Substitutions in a nanobody directed at an MPT63-like protein

The target was an MPT63-like domain-containing protein from Mycobacterium, possibly a single domain of it: MLATVAGAGCASVSDRPESSVIATTGIPVVTTAAPPTAQAEPLGATIQATIDSWAEGGQISGTAAYTVDNLRPITATNSYTEVTGTLYAVDVMVQAQTGVTTVHPWHFALRTANGTNLTPDLSAVDNGLPATDLPQGQKVSGPVAVDVPPGETIAEVVLTNGLGGTQLGRWIVG

The starting binder was a nanobody of 113 residues: DVQLVESGGGLVQPGGSLRLSCAASESIAGIKYLAWYRQGPGEQRELVAVISSTGIPDYADSVKGRFTISRDNAKNMVYLLMSNLRPEDTAVYYCNRAGRGPWGQGTQVTVSS

The predicted pose of the binder on its target:
Amino acid sequence: MLATVAGAGCASVSDRPESSVIATTGIPVVTTAAPPTAQAEPLGATIQATIDSWAEGGQISGTAAYTVDNLRPITATNSYTEVTGTLYAVDVMVQAQTGVTTVHPWHFALRTANGTNLTPDLSAVDNGLPATDLPQGQKVSGPVAVDVPPGETIAEVVLTNGLGGTQLGRWIVG
Amino acid sequence: DVQLVESGGGLVQPGGSLRLSCAASESIAGIKYLAWYRQGPGEQRELVAVISSTGIPDYADSVKGRFTISRDNAKNMVYLLMSNLRPEDTAVYYCNRAGRGPWGQGTQVTVSS
């Protein structure tokens, strides 16, 4: 689903791959618009995205609808979670549309105003978003929790195609 | 605290394969997430792969398609099968409860011709 292309208004740049990157030494450069790194929507919106996953049985791929809402501070639900800042949660719902969609809390991050992606704390809530392979037509939901360092402000929730992977969607906070 | 001991590192040529092992001092069946991290020279420790208690993995983009994490709850083992290794995979590799210390000594992987 990433395939939508075309940057906003800037000639020759916004998006990428796929077309070749050509040297700058006087040869005409054909620049494809890089694919958008992520759709941007307000918190509460639904974004469609395709997730590729790697399992012992091979690659799994699925397209799903992702709804992210309700960013809020929370208290850890267990006594062994060490929180060094303020623990925040967002509610995530994933509705599988085609194929099999791997759902994993580490596909989400809270991005601070200064651009840092904060990785979820997988143990802070007992009934968090599960890690599962979600068959077409099924849905799953749960909170994803992140320990936010003192002095940081959350600007976005980001869906990625794995840790450090391509950003597939963004929900703007506030 | 469960102790996790890494092994299986070594020197390998680019394109080669290694299988890392992580032995746990206690049952891992109840541990929701187990992960491999790595730390290259002068770099911060970074997440490489994670696996849930039900076997659902996730991978850093830099290793996706080349590395496979697995767990064997009966043997209290976590594995990282590394294929098509590149010089940039050179690092000390660590097994951990998803970033919850303490950290073991790690196992050195060196990819060099």

Both chains are numbered sequentially, with no antibody numbering scheme. All structures were predicted, and the effect of each sequence change was judged from the modelled interface, not by experiment.

The site centred on the target's H104 and the helical turn carrying W106 and H107. The nanobody's L47, V50 and A98 lay against W106, while its Y33 and I56 covered neighbouring surface around the target's L122 and A131. On one flank, binder Y59 and K64 met target W54; on another, binder R100 formed a salt bridge with target D121.

1. The first design combined Y33→I in CDR1 with P57→T in CDR2, and computed binding fell sharply. The ring of Y33 had rested on the target's H104, L122 and A131, whereas P57 only grazed the region around W54. The model could not place the variant reliably, so there were no new contacts to read. A short, branched isoleucine may be unable to span the surface a tyrosine covers.

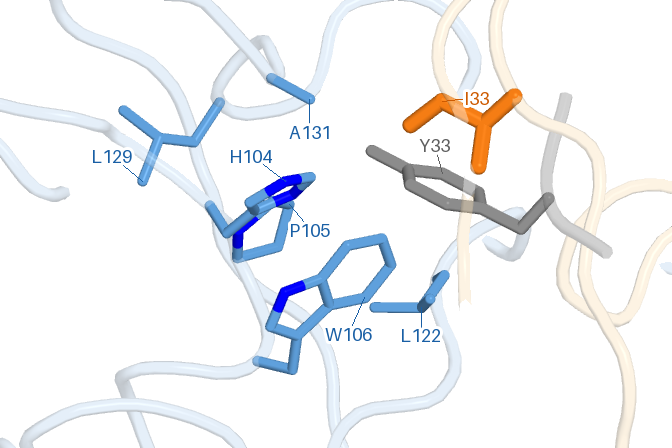
Y33→I near target H104, L122 and A131, with the old side chain in gray, the new one in orange and target residues in blue. Here and below, any dashes link polar atoms that lie close in one sampled model; the discussion ignores those that don't recur across predictions.

2. With Y33→V, T54→I in CDR2 and R100→K in CDR3, the nanobody was much less likely to bind, by the model. No dependable complex emerged. T54 had hardly reached target A131, and lysine preserved the charge with which R100 paired with target D121. Valine at 33, again short and branched, was the natural suspect, though it was not tested alone.

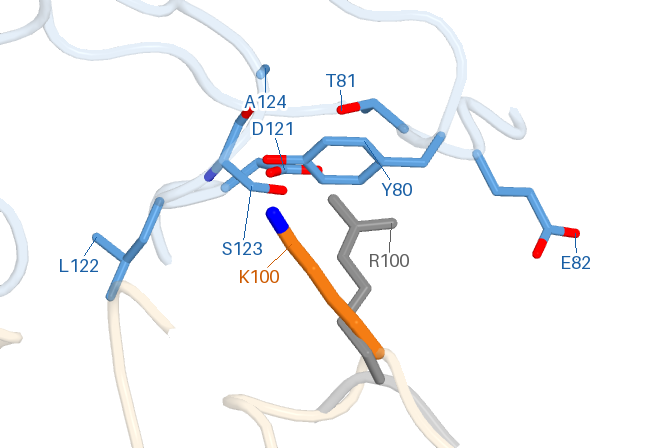
R100→K, with the variant laid onto the earlier pose, beside target T81, D121 and S123.

3. I56→F and Y59→R, both in CDR2, made the modelled interaction far weaker. I56 had fitted against the target's A131, T132 and D133, and Y59 against its W54. The variant's position was uncertain. Phenylalanine may have been too bulky for the first site, or arginine a poor replacement for an aromatic partner at the second.

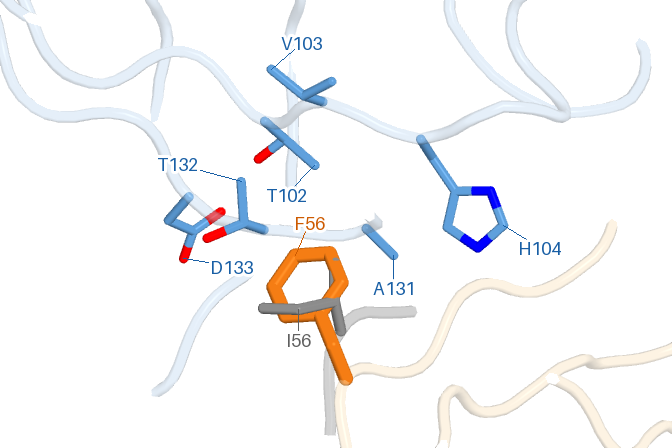
I56→F beside target A131, T132 and D133.

4. Next came D58→L in CDR2 with A98→N and R100→K in CDR3, and computed binding went up. D58 had touched the target's H104 and hydrogen-bonded to H107. Leucine gave up that bond but lay against both histidines and also reached W106 and L163, suggesting that this recess suits a nonpolar side chain better than a carboxylate. N98 lost alanine's contact with target W106 and only brushed S123, while K100 kept the salt bridge to D121 without arginine's contacts to T81 and S123. Leucine offered the likeliest explanation, but all three were carried forward together as the current lead.

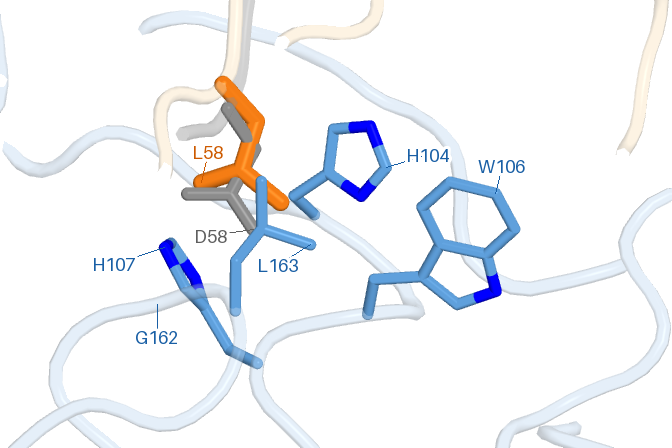
D58→L among target H104, W106, H107 and L163.

5. V50→L and S52→I enlarged two CDR2 side chains, and the model rated binding much less likely. V50 already sat against target W106, and S52 lay at the margin of A131. With no reliable complex to inspect, crowding at either position was only a plausible reading.

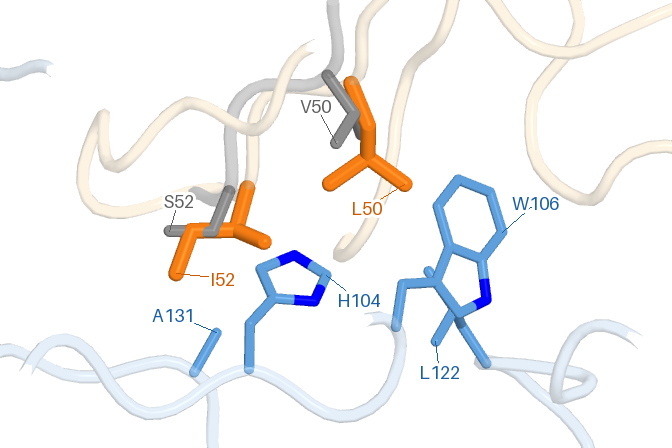
V50→L and S52→I near target H104, W106 and A131.

6. L58→D, paired with K100→N, sent computed binding steeply down. Aspartate recovered its hydrogen bond to the target's H107 but lost W106 and L163. The neutral N100 barely reached D121 and S123, and the salt bridge was gone. A new contact between binder N98 and target L122 evidently did not compensate. Nonpolar packing and a charge pair had been removed together, so their costs could not be separated.

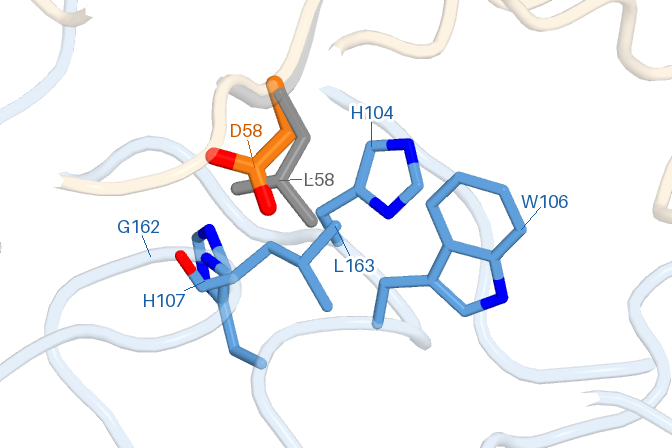
L58→D, with the old binder laid onto the new pose, among target H104, W106, H107 and L163.

7. Y33→F with P57→T left computed binding essentially unchanged. The nanobody shifted, and F33 kept the target's L122 and A131 while adding H104 and P105. T57 hydrogen-bonded to the backbone of target W54, which proline had only skimmed. The tyrosine hydroxyl therefore seemed dispensable, and the tolerance of threonine here pointed to isoleucine as the problem in design 1. The current lead was retained.

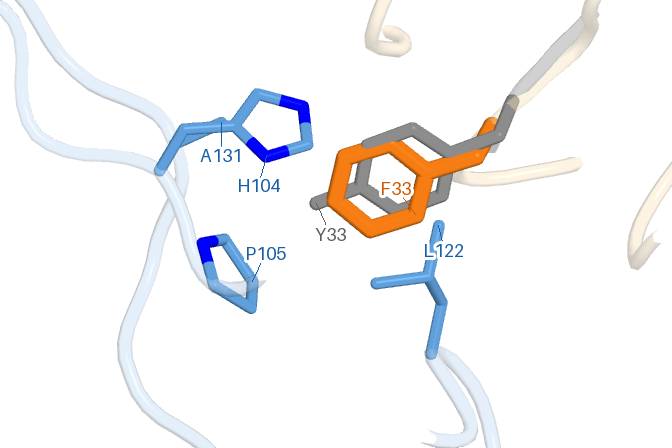
Y33→F beside target H104, P105, L122 and A131.

8. The modelled interaction weakened greatly with V50→L, I56→L and Y59→R. These disturbed the contacts with the target's W106, its A131–D133 segment and its W54 all at once, and no convincing arrangement was found. L50 and R59 had each appeared in an earlier steep decline, but always in company, so neither could be singled out.

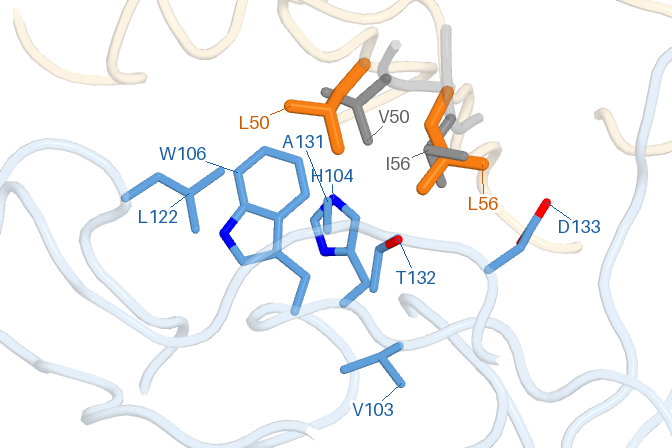
I56→L and V50→L near target W106, A131, T132 and D133.

9. Y33→M, L58→M and N98→Q produced a design about as likely to bind, by the model, as the current lead. M33 kept the target's L122 and traded A131 for H104 and W106. M58 held all of leucine's partners and added G162, and Q98 reached W106. Elsewhere, binder K32 met target L122, V50 met L163, and T54 hydrogen-bonded to the backbone of A131. Flexible methionine seemed an adequate nonpolar filler at both 33 and 58, but the extra contacts brought no net gain and nothing was kept.

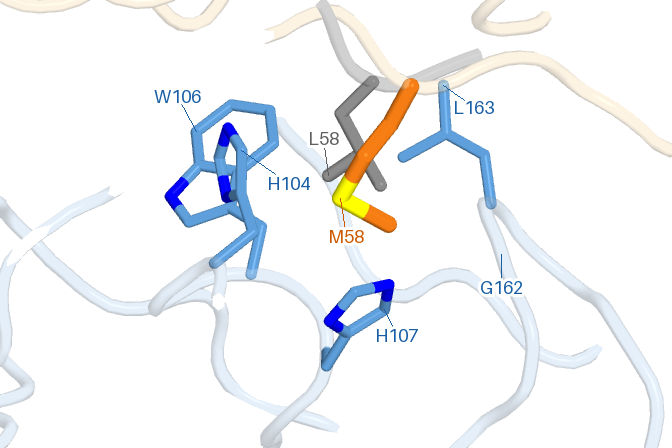
L58→M among target H104, W106, H107, G162 and L163.

10. After V50→K, Y59→I and N98→L, computed binding dropped a long way. The model gave no trustworthy placement. Lysine would have put a charge where valine lay against target W106, probably at a cost in desolvation, and isoleucine removed the ring facing target W54. N98 had made little contact, and the part played by its replacement was unclear.

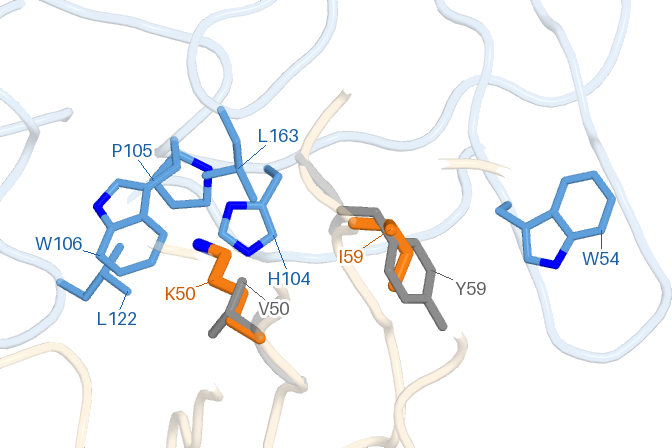
Y59→I and V50→K, with the variant laid onto the earlier pose, near target W54, H104 and W106.

11. A35→S, at the end of CDR1, was combined with P57→T, and the modelled interaction got stronger. S35 just reached target W106, where alanine had made no stable contact. T57 again hydrogen-bonded to the backbone of W54; unlike proline, threonine has both an amide hydrogen and a hydroxyl to offer. Binder V50 also gained target H104, L58 gained G162, and Y59 formed a main-chain hydrogen bond with L163, as though CDR2 had settled more closely. Since T57 had brought no net gain alongside F33, it could not take sole credit. Both substitutions entered the current lead.

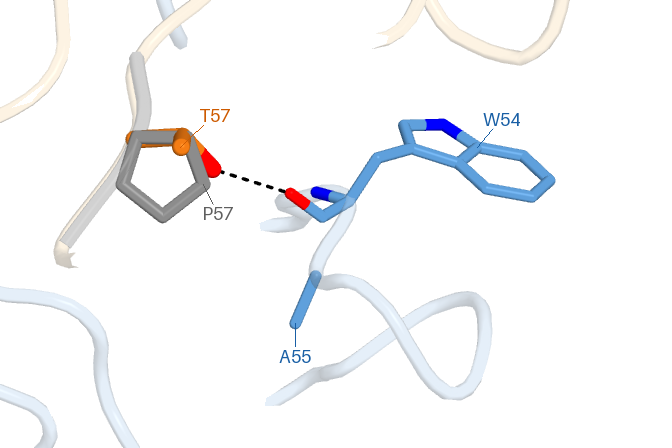
P57→T beside target W54 and A55.

12. L58→D with K100→G was far less likely to bind, by the model. Aspartate again kept only the target's H104 and H107, abandoning W106, G162 and L163, and glycine left D121 without its lysine partner. This echoed design 6, with the same ambiguity over which loss mattered more.

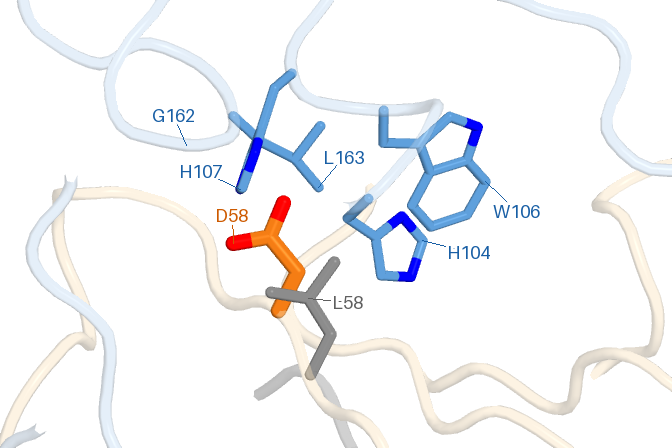
L58→D among target H104, W106, H107, G162 and L163.

13. Y33→S, S52→G and K100→H brought a large fall in computed binding. The complex was too uncertain to interpret. Serine could hardly have covered the target's L122 and A131 as tyrosine had, and histidine, mostly neutral at physiological pH, would be a poor partner for D121. Glycine at 52 removed little contact but may have loosened CDR2.

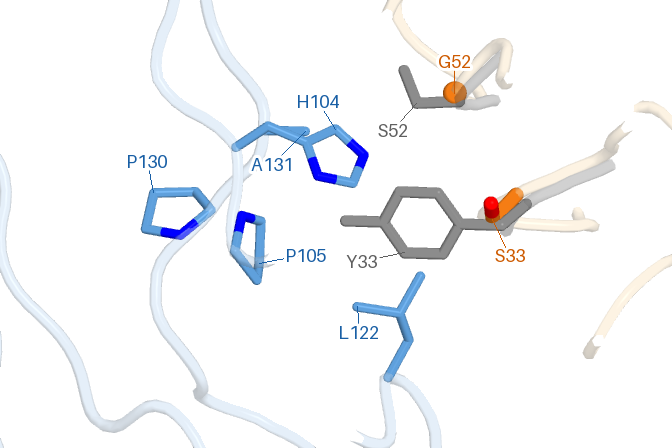
Y33→S and S52→G near target H104, L122 and A131.

14. Two CDR3 glycines were replaced, G99→W and G101→S, and computed binding rose. Neither glycine had engaged the target steadily. The nanobody shifted and W99 lay against the target's W106 and D121, while S101 still made no lasting contact. The indole probably helped by covering unused surface, although the serine could have contributed by restraining the loop. The pair was kept in the current lead.

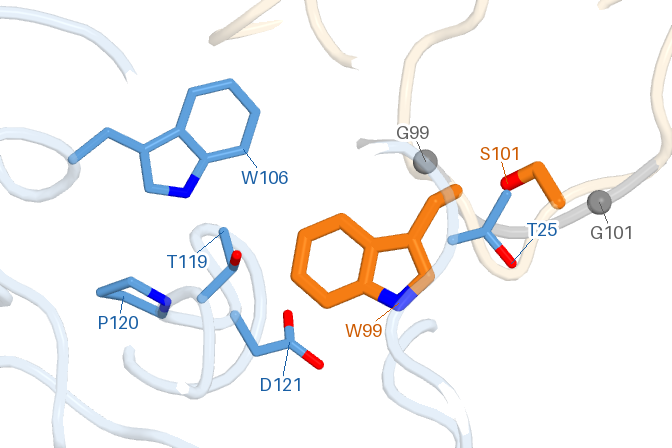
G99→W and G101→S, with the old binder laid onto the new pose, near target W106, P120 and D121.

15. With Y33→K and T57→S, the modelled interaction became much weaker. No reliable binding mode was found. Serine could in principle have preserved the hydrogen bond to the backbone of target W54, whereas lysine brought a charge to the nonpolar L122 and A131. Because uncharged methionine had been tolerated at 33, that charge was the more probable cause.

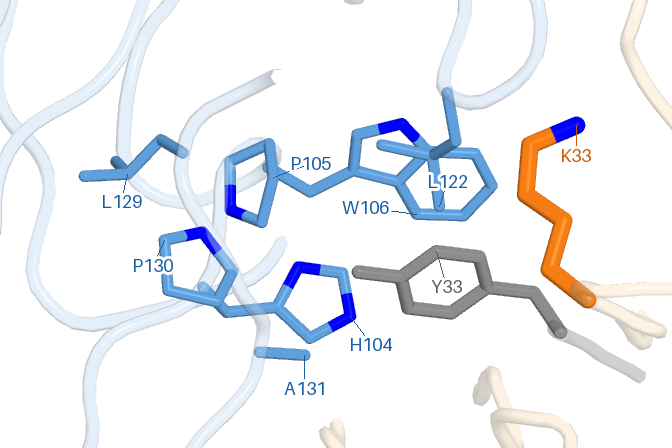
Y33→K near target H104, W106, L122 and A131.

16. S52→K and I56→T cut computed binding severely. Lysine introduced bulk and charge close to target A131, and threonine reduced the nonpolar surface offered to A131, T132 and D133. Either might have been responsible, since the model could not settle on a complex.

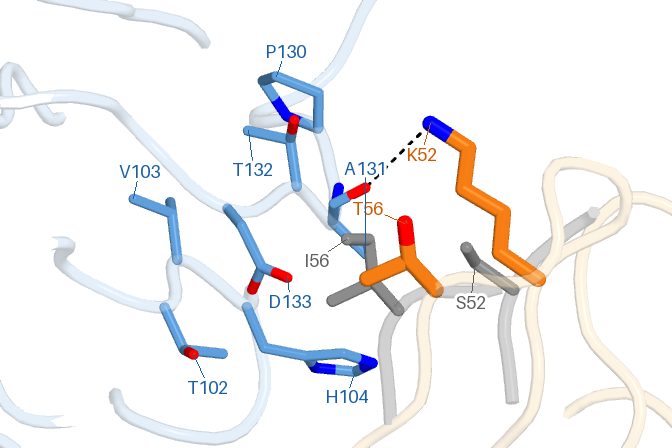
I56→T and S52→K near target A131, T132 and D133.

17. S35→D together with Y59→F made the nanobody less likely to bind, by the model, though the drop was not drastic. F59 still lay against target W54, and D35 now pressed on W106. The binder shifted: W99 left target W106 and met I27, L58 lost G162, and N98 exchanged the hydrogen bond it had by then made with S123 for contact with L122. A carboxylate beside the central tryptophan may have unsettled the packing, but a role for the missing tyrosine hydroxyl could not be excluded.

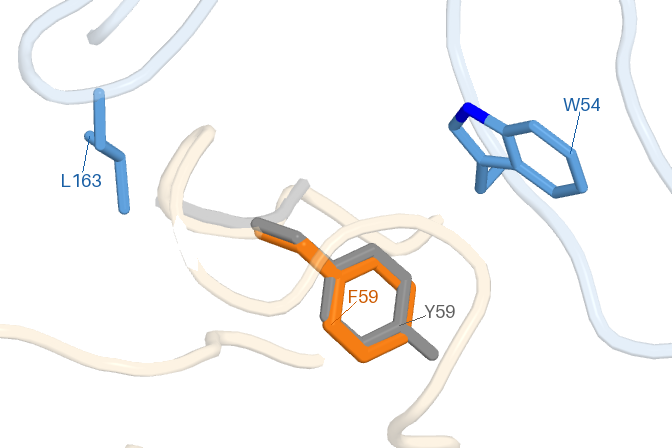
Y59→F beside target W54 and L163.

18. S52→L and I56→M lowered computed binding by a wide margin. Both residues had faced target A131, S52 only lightly, and the variant could not be placed with confidence. Every design that altered either position had fared badly, which suggested exacting shape requirements here, although none altered one alone.

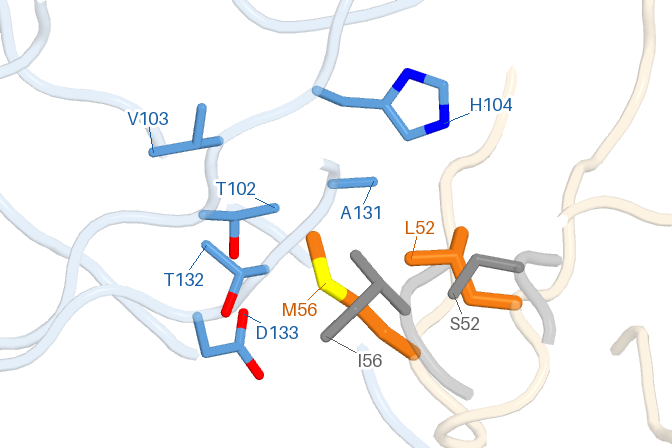
I56→M and S52→L near target A131, T132 and D133.

The best design overall was design 14, carrying A35→S, P57→T, D58→L, A98→N, G99→W, R100→K and G101→S. It had a confidently modelled interface and was predicted to be far more likely to bind than the starting nanobody.

Its sequence was: DVQLVESGGGLVQPGGSLRLSCAASESIAGIKYLSWYRQGPGEQRELVAVISSTGITLYADSVKGRFTISRDNAKNMVYLLMSNLRPEDTAVYYCNRNWKSPWGQGTQVTVSS

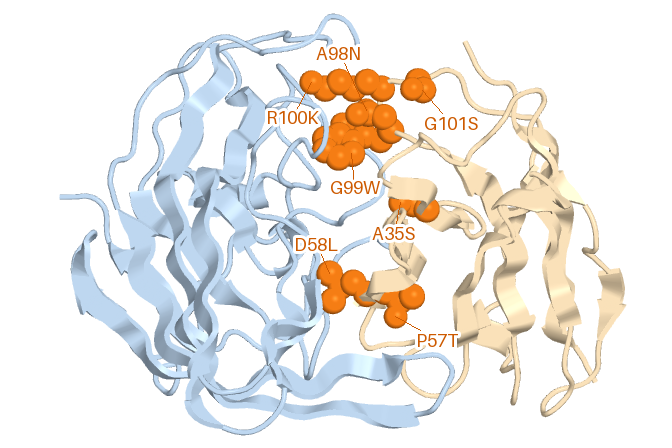
The whole final complex, with the target in pale blue, the binder in pale orange and side chains that differ from the start as orange spheres.

For this target, the predictions favored nonpolar cover around its H104, W106 and L163, supplied by the binder's L47, V50, W99 and a leucine or methionine at 58. Binder position 33 suited a ring or a long uncharged side chain against target L122, and I56 suited the A131–D133 segment. Around this core, the favored arrangement had binder T57 bonded to the backbone of target W54, Y59 and K64 against that tryptophan, and N98 bonded to target S123. A positive residue at binder position 100 was also preferred, with the final lysine bridging the target's D121 and D147 and bonding to the backbone of E82.

The predictions disfavored designs with short or charged residues at binder position 33, aspartate at 35, aspartate at 58 combined with loss of the charge at 100, a nonaromatic residue at 59, or replacements for V50, S52 and I56. All of these were tested in combinations, so they are cautions about each position more than verdicts on single substitutions.